The target was a putative uroporphyrin-III C-methyltransferase from Gammaproteobacteria.

Target sequence: MIVCKRVYEDKDGYNEGYRVLVDKLWPRGVKKADFHYDEWNKAVAPSTELRKWFHETEDFAEFTQRYNKELEASPENWQSLLAIAKEKSLVLLYSGKDEQHNNAVVLKNFLEHRLSEIK

Starting antibody Fv, numbered sequentially along each chain: VH: EVQLVQSGGDLVQPGGSLRLSCAVSGFTVSNYEMTWVRQAPGRGLEWVSLINSEGNIYYADSVKGRFTISRDNSKNTLYLQMNSLRVEDTAVYYCARSLNKMFGSYGLAYWGQGTLVTVSS VL: DIQMTQSPSALSASVGDRVTITCQASQDVIENLNWYQQKPGKAPKLLIYDVDVLHTGVPSRFSGGGSGTDFTFTISSLQPEDIATYYCHQTFEYPVTFGQGTKVELK

Backbone model:
């Protein structure tokens, strides 16, 4: 099972599963000692060029297409996450305010599609 | 096009009040972190206040209790209400908008033109 | 609170020189660091955000680097239009804070 959890809405910090921060940037105001995570995977986050492009355009539909292409081009960035998701819950942590339109949701859908292809 | 147009600067006496306005266009004021920064004559940049995209408000200690940041979504305008003004509040005041849409980047990418507030007897 | 200390406070350089400014934070800001240029009578202009990301429209002679508490800003070949005051800015923690500025002048 793969779930997305916003860092600032994660009061318990002790959810089951493997907890991965999938943002390029560390969440503002979060002390590392106060935040429970297993991995910070910057490599799987959207590229600097894609983030710059989105700052200018704010077109989430096109962002989704471009981020999926980045993920397809670099399986080494998410293969370990896929392997973990086969064995236990994978929690994708992110900091953005919009809980429906963010990079973690795109990554979740990508990984779920890859899991379905293994059958 | 993103624009921030400021108004409300004036000469006031110590103890006086003033409201600064920052009318924005090209974005919705409530969707972004909005910041006030001031610069005393010949001095560096000093953060004054911000209201983040979640609506949480923060102030520098030097202005806490005297200044109030607010926004009016119907006018797409950011405000700074300044009360109990002191001589040391004399500065050019800037409003600014951050880059933070999704990725947690808080660089101040868009700035107003600045407005001078002078506090003197 | 996180204090930001810039070095040097001022410098003089010739056109074509490599200019480096440093910014030291009193605590780890975990890549929440930005750089601004300000010319007299003008609003600041964002040059670099998130340590090393060049803002749109900023010439490639500008760059940023560093991590943790120690950050650098570099102009690879100083141009006359680069004469300005430069500020670093941490946005990791409230109060968000600026460095004191570095004035860059022509020699």
């Amino acid at each position: 099972m793969i779930v997305c959890k916003r860092v600032y809405e994660d009061k318990d910090g002790y959810n089951e599963g493997y907890r991965v921060l999938v943002d390029k940037l560390w969440p503002r105001g979060v002390k590392k000692a106060d935040f429970h995570y297993d991995e910070w995977n910057k490599a799987v986050a959207p590229s600097t060029e894609l983030r710059k492009w989105f700052h200018e355009t704010e077109d989430f539909a096109e962002f989704t297409q471009r981020y999926n292409k980045e993920l397809e081009a670099s399986p080494e960035n998410w293969q370990s996450l896929l392997a973990i998701a086969k064995e236990k819950s994978l929690v994708l942590l992110y900091s953005g305010k919009d809980e429906q339109h963010n990079n973690a949701v795109v990554l979740k859908n990508f990984l779920e599609h890859r899991l379905s292809e293994i059958k | 096009e993103v624009q921030l147009v400021q108004s409300g600067g004036d000469l006031v006496q110590p103890g006086g009040s003033l409201r600064l306005s920052c009318a924005v266009s090209g974005f919705t004021v409530s969707n972004y972190e909005m910041t006030w920064v001031r610069q005393a004559p010949g001095r560096g940049l000093e953060w004054v206040s911000l209201i983040n995209s979640e609506g949480n408000i923060y102030y520098a200690d030097s202005v806490k209790g005297r200044f109030t940041i607010s926004r009016d979504n119907s006018k797409n305008t950011l405000y700074l209400q300044m009360n109990s003004l002191r001589v040391e509040d004399t500065a050019v005041y800037y409003c600014a908008r951050s880059l933070n849409k999704m990725f947690g980047s808080y660089g101040l990418a868009y700035w107003g033109q600045g407005t001078l507030v002078t506090v003197s007897s | 609170d996180i204090q930001m200390t810039q070095s040097p406070s001022a410098l003089s350089a010739s056109v074509g020189d490599r200019v480096t400014i440093t910014c030291q934070a009193s605590q780890d800001v975990i890549e929440n660091l930005n750089w601004y240029q300000q010319k007299p009578g003008k609003a600041p202009k964002l040059l670099i955000y998130d340590v090393d990301v060049l803002h749109t429209g900023v010439p490639s002679r500008f760059s940023g680097g560093g991590s943790g508490t120690d950050f650098t800003f570099t102009i690879s070949s100083l141009q006359p239009e680069d004469i300005a005051t430069y500020y670093c800015h941490q946005t990791f923690e409230y109060p968000v804070t600026f460095g004191q500025g570095t004035k860059v002048e022509l020699k």

All structures and binding effects described here were computed, not measured experimentally.

## Trial 1: light Y94H

Light Y94H, in CDR-L3, was predicted to be harmless. The tyrosine had hydrogen-bonded to and packed against target R28, whereas histidine only grazed it. Those contacts seemed dispensable, but without a gain the starting sequence remained the working design.

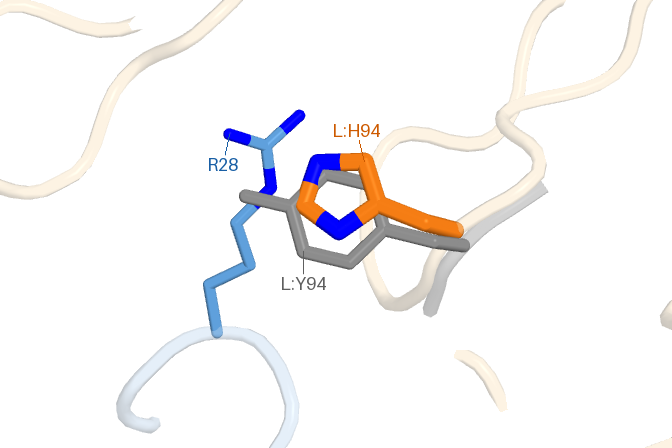
Light Y94H beside target R28, with the old side chain gray, the new one orange and target residues blue. Dashes in these pictures mark polar contacts in a single prediction; a bond that most other predictions lack is treated as absent in the text.

## Trial 2: heavy K101M

Predicted binding was improved by heavy K101M in CDR-H3, and it entered the working design. Lysine had made no stable target contact, and methionine only brushed target G96. The contacts did not explain the gain, although removing an unpaired charge may have helped.

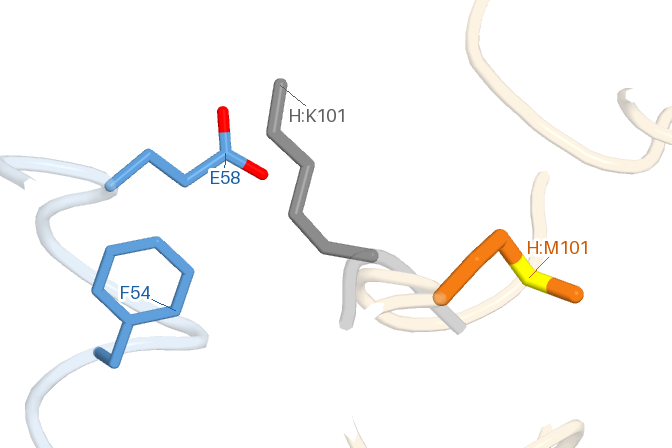
Heavy K101M with target F54 and E58.

## Trial 3: light V53W

Light V53W, in CDR-L2, was computed to be strongly unfavorable and was discarded. Valine had rested against target T48 and K52. Tryptophan kept T48 but met target K24 instead of K52, and light E31 lost its packing against target L25. The large ring probably fitted poorly in this space.

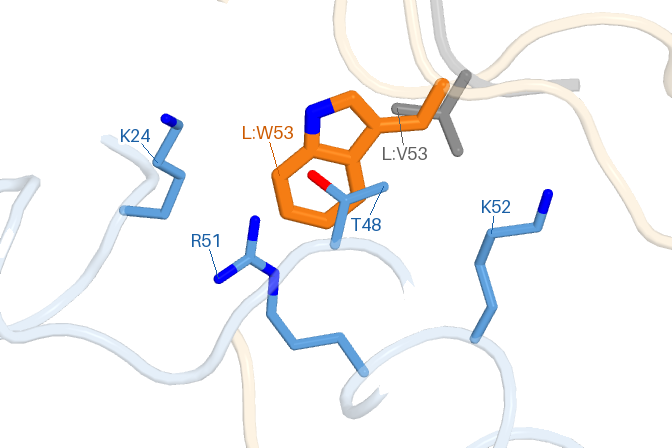
Light V53W with target K24, T48, R51 and K52.

## Trial 4: light T91G

Light T91G, in CDR-L3, reduced predicted binding and was not kept. Threonine had scarcely contacted target R28, while glycine formed a backbone hydrogen bond to it. However, light E31 lost its packing against target L25 and its salt bridge to target K42. The more flexible glycine may have unsettled the neighboring loops.

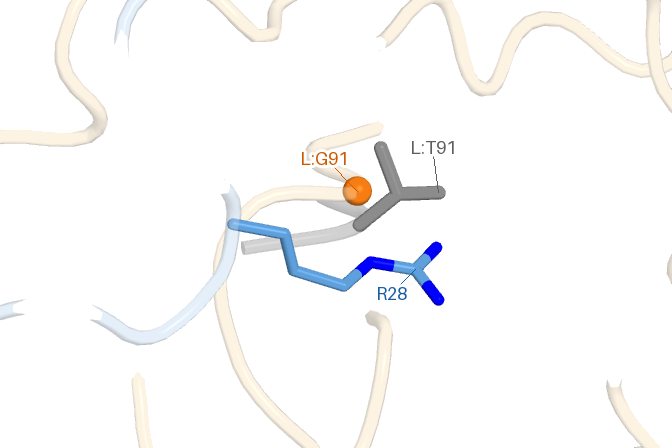
Light T91G with target R28.

## Trial 5: heavy E54D and N100S

Heavy E54D (CDR-H2) and N100S (CDR-H3) were together predicted to be helpful, and both joined the working design. Aspartate preserved the salt bridge to target R6 but gave up packing against target K97. Serine retained packing against target F54 and H55 and the backbone hydrogen bond to H55, losing a hydrogen bond to target E58.

Target K97 gained packing from heavy S53 and a hydrogen bond between its backbone and that of heavy M101. The shorter side chains may have let both loops settle closer, but neither replacement could be credited alone.

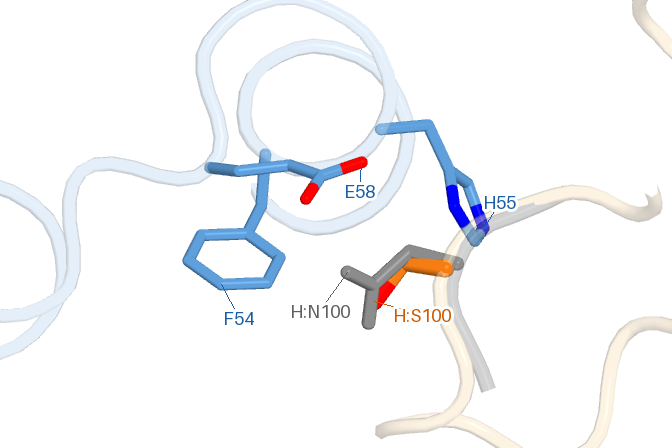
Heavy N100S with target F54, H55 and E58.

## Trial 6: heavy S53R and F103I

Combining heavy S53R (CDR-H2) with F103I (CDR-H3) was predicted to be very harmful, and both were dropped. Arginine contacted target K97 as serine had, though it brought a like charge. Isoleucine kept phenylalanine's packing against target R51 and reached target H55, but lost target F54 and F63. Heavy M101 also lost its backbone bond. New polar contacts elsewhere did not compensate. Lost aromatic packing was a plausible cause, though the two effects were not separated.

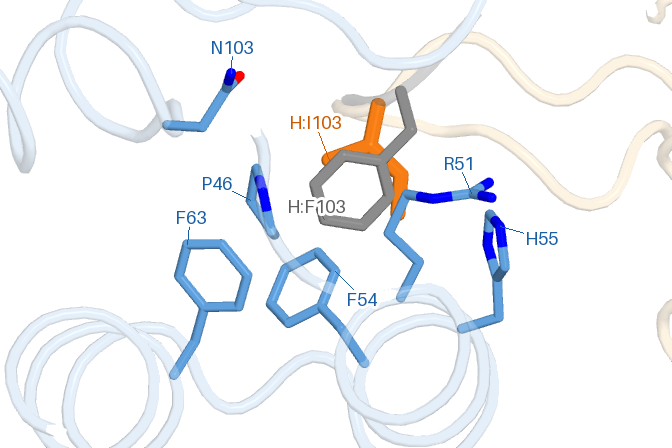
Heavy F103I with target R51, F54, H55 and F63.

## Trial 7: heavy Y106H and light V53I

Predicted binding was reduced by heavy Y106H (CDR-H3) with light V53I, so neither was retained. Histidine still packed against target R28 and added a hydrogen bond to it. Isoleucine contacted target T48 and K52, where valine in the working design touched only T48. Light E31 lost its salt bridge to target K42, but the contacts did not clearly explain the decline.

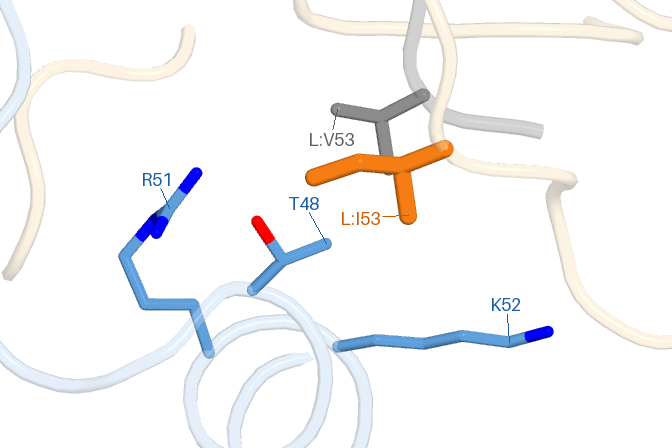
Light V53I with target T48, R51 and K52.

## Trial 8: light F92Y

Light F92Y, in CDR-L3, left predicted binding unchanged and was not adopted. Tyrosine lost phenylalanine's packing against target R28 and G29 but preserved the hydrogen bond to the G29 backbone. That bond used the binder's main chain, which may explain the tolerance.

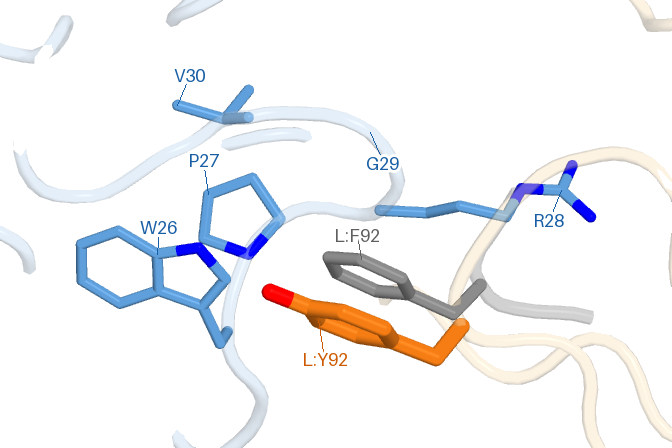
Light F92Y with target W26, P27, R28, G29 and V30.

## Trial 9: heavy G104K

Heavy G104K, in CDR-H3, was computed to be unfavorable and was rejected. Glycine had lightly touched target L25 and S95. Lysine packed against target S95 and G96 but placed its positive charge near target R6, and heavy M101 lost its backbone bond to target K97. Repulsion and added bulk probably outweighed the extra packing gained by heavy F103.

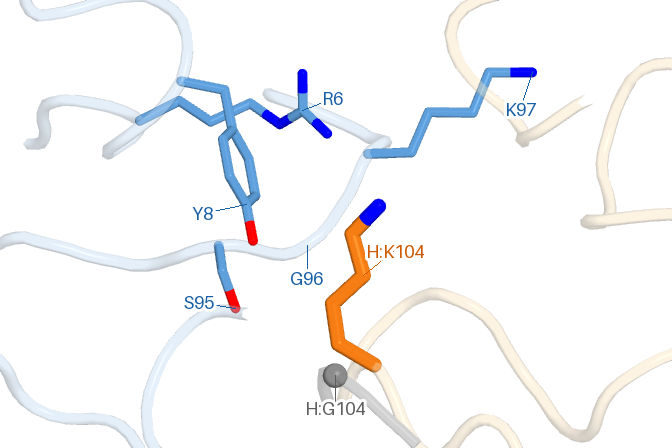
Heavy G104K with target R6, S95, G96 and K97.

## Trial 10: heavy M102F and light E31N

Heavy M102F (CDR-H3) with light E31N (CDR-L1) was predicted to be harmless, and the working design stayed as it was. Phenylalanine kept methionine's contacts with target F54, F60, F63 and N102 and added target H101. Asparagine exchanged the salt bridge to target K42 for hydrogen bonds to the backbone of target K24 and W26. Heavy S53 and M101 lost contacts with target K97, so gains and losses may have canceled.

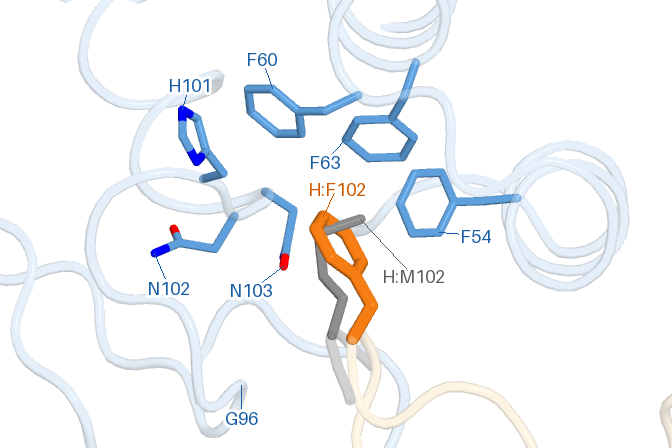
Heavy M102F with target F54, F60, F63, H101 and N102.

## Trial 11: heavy F103G and light I30V

Heavy F103G with light I30V (CDR-L1) was predicted to be harmful, and neither was carried forward. Valine packed against target W26 just as isoleucine had. Glycine gave up the ring's packing against target R51, F54 and F63, and heavy residues 100 to 102 each lost a contact. Target R51 found new polar partners in heavy S105 and light D50. The missing ring was the likelier cause, though it was not tested alone.

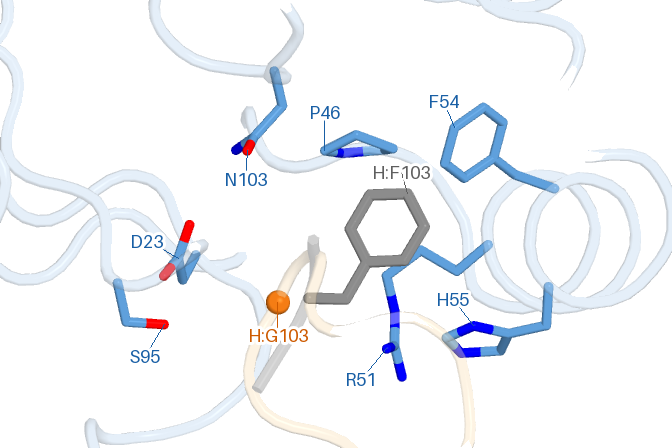
Heavy F103G with target R51, F54, H55 and S95.

## Trial 12: light T56S

Light T56S, in CDR-L2, was computed to be neutral and was not kept. Serine reproduced both the hydrogen bond and the packing with target E56, suggesting that threonine's methyl group contributed little.

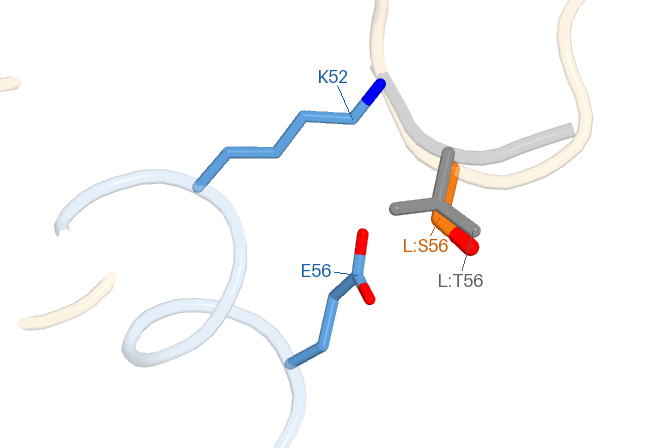
Light T56S with target K52 and E56.

## Trial 13: light N32H

Light N32H, in CDR-L1, was computed to be favorable and became part of the working design. Asparagine had only skimmed target W26 and R28. Histidine hydrogen-bonded to the W26 backbone and packed against R28, its polar ring apparently suiting both roles. Heavy S100 gained contacts with target H55 and E58, and heavy F103 with target N103, although light E93 lost its salt bridge to target K31.

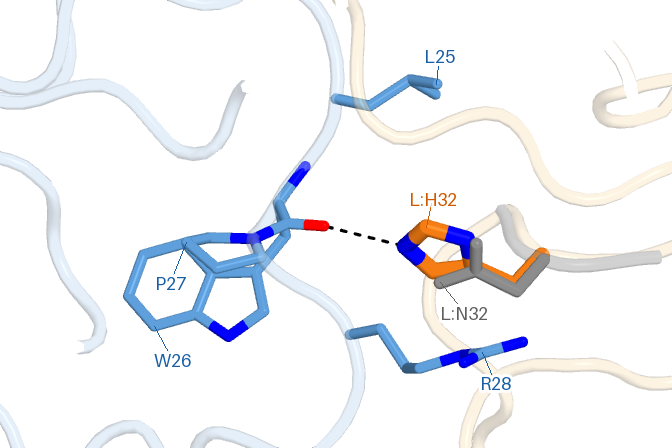
Light N32H with target L25, W26, P27 and R28.

## Trial 14: light Y49W

Predicted binding was unchanged by the framework replacement light Y49W, which was not adopted. Tryptophan kept tyrosine's packing against target H55 and also reached target K52. Hydrogen bonds from heavy S100 to target H55 and from light T56 to target E56 were lost, perhaps offsetting the larger ring's contribution.

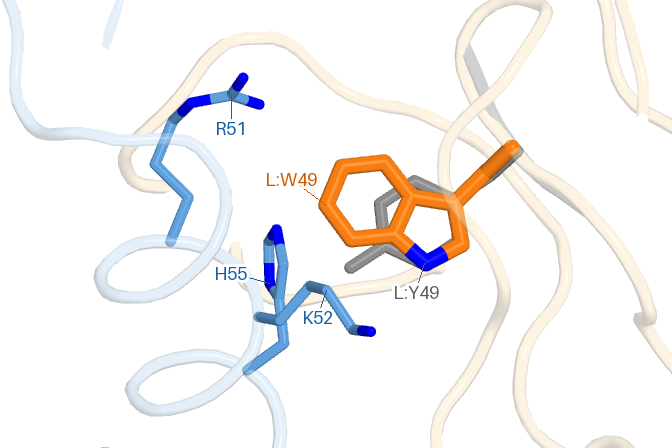
Light Y49W with target R51, K52 and H55.

## Trial 15: light T56K

Light T56K was predicted to be harmless, and threonine was retained. Lysine packed against target E56 but lost the hydrogen bond and formed no salt bridge, despite the opposite charges. Together with the serine result, this suggested a permissive position.

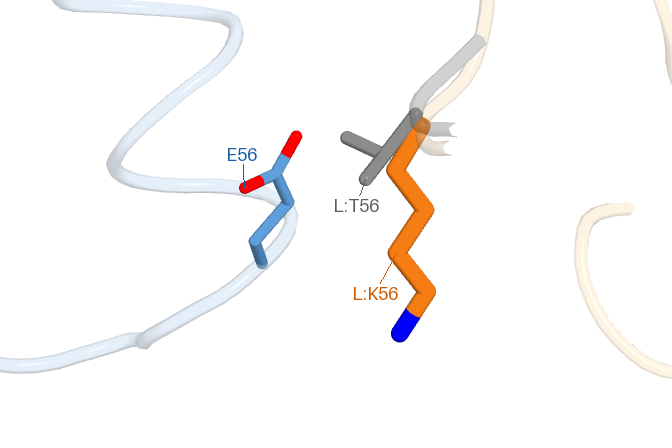
Light T56K with target E56.

## Trial 16: light L54E

Light L54E, in CDR-L2, left predicted binding unchanged and was set aside. Both residues hydrogen-bonded to target K52 through their backbone, so the side chain probably mattered little. The salt bridge from light E93 to target K31 returned without evident benefit.

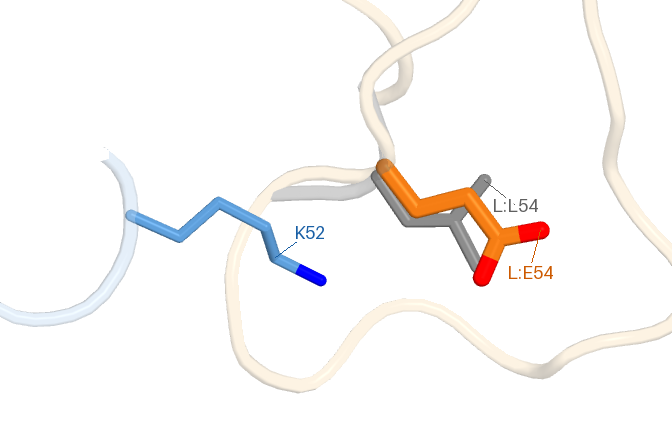
Light L54E with target K52.

## Trial 17: heavy S100R

Heavy S100R reduced predicted binding and was rejected. Arginine kept the packing against target F54, H55 and E58 and formed a salt bridge to E58, but lost serine's side-chain hydrogen bond to H55. Heavy R97 lost its own salt bridge to E58, heavy Y32 its packing there, and heavy M101 its backbone bond to target K97. The arginine seemed to displace existing partners.

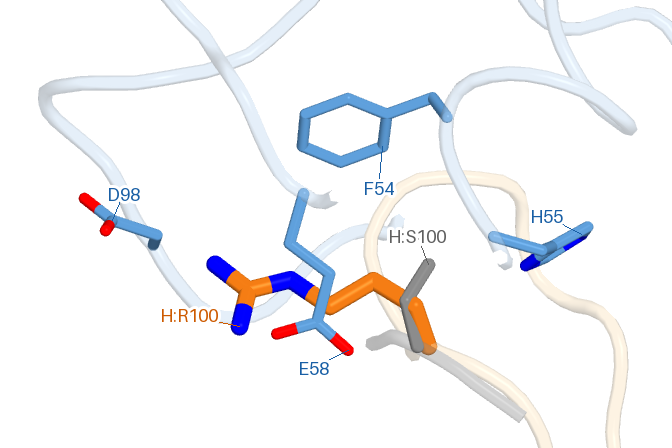
Heavy S100R with target F54, H55 and E58.

## Resulting design and target preferences

The best design carried heavy E54D, N100S and K101M and light N32H. Its predicted binding was greatly improved over the start, and its interface was modeled with confidence.

Final sequence: VH: EVQLVQSGGDLVQPGGSLRLSCAVSGFTVSNYEMTWVRQAPGRGLEWVSLINSDGNIYYADSVKGRFTISRDNSKNTLYLQMNSLRVEDTAVYYCARSLSMMFGSYGLAYWGQGTLVTVSS VL: DIQMTQSPSALSASVGDRVTITCQASQDVIEHLNWYQQKPGKAPKLLIYDVDVLHTGVPSRFSGGGSGTDFTFTISSLQPEDIATYYCHQTFEYPVTFGQGTKVELK

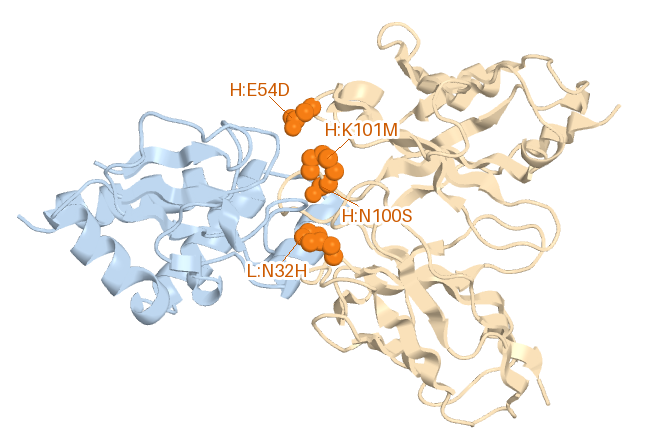
The final complex, with the target pale blue, the binder pale orange and side chains that differ from the start as orange spheres.

The predictions favored large hydrophobic side chains at heavy 102 and 103 against the aromatic patch around target F54 and F63, with phenylalanine apparently preferred at 103. Around them, they favored a small residue at heavy 100, methionine over lysine at 101, and glycine over lysine at 104. Charges were paired through heavy D54 with target R6 and K97, heavy E33 with target R28, and heavy R97 with target E58. The target loop from W26 to G29 was best served by histidine at light 32, alongside heavy Y106 and light I30, F92 and Y94.

Light 49, 54, 56, 92 and 94 tolerated the replacements tried. The predictions argued against tryptophan at light 53, glycine at light 91, positive charge near target R6, and new salt bridges gained at the expense of established contacts.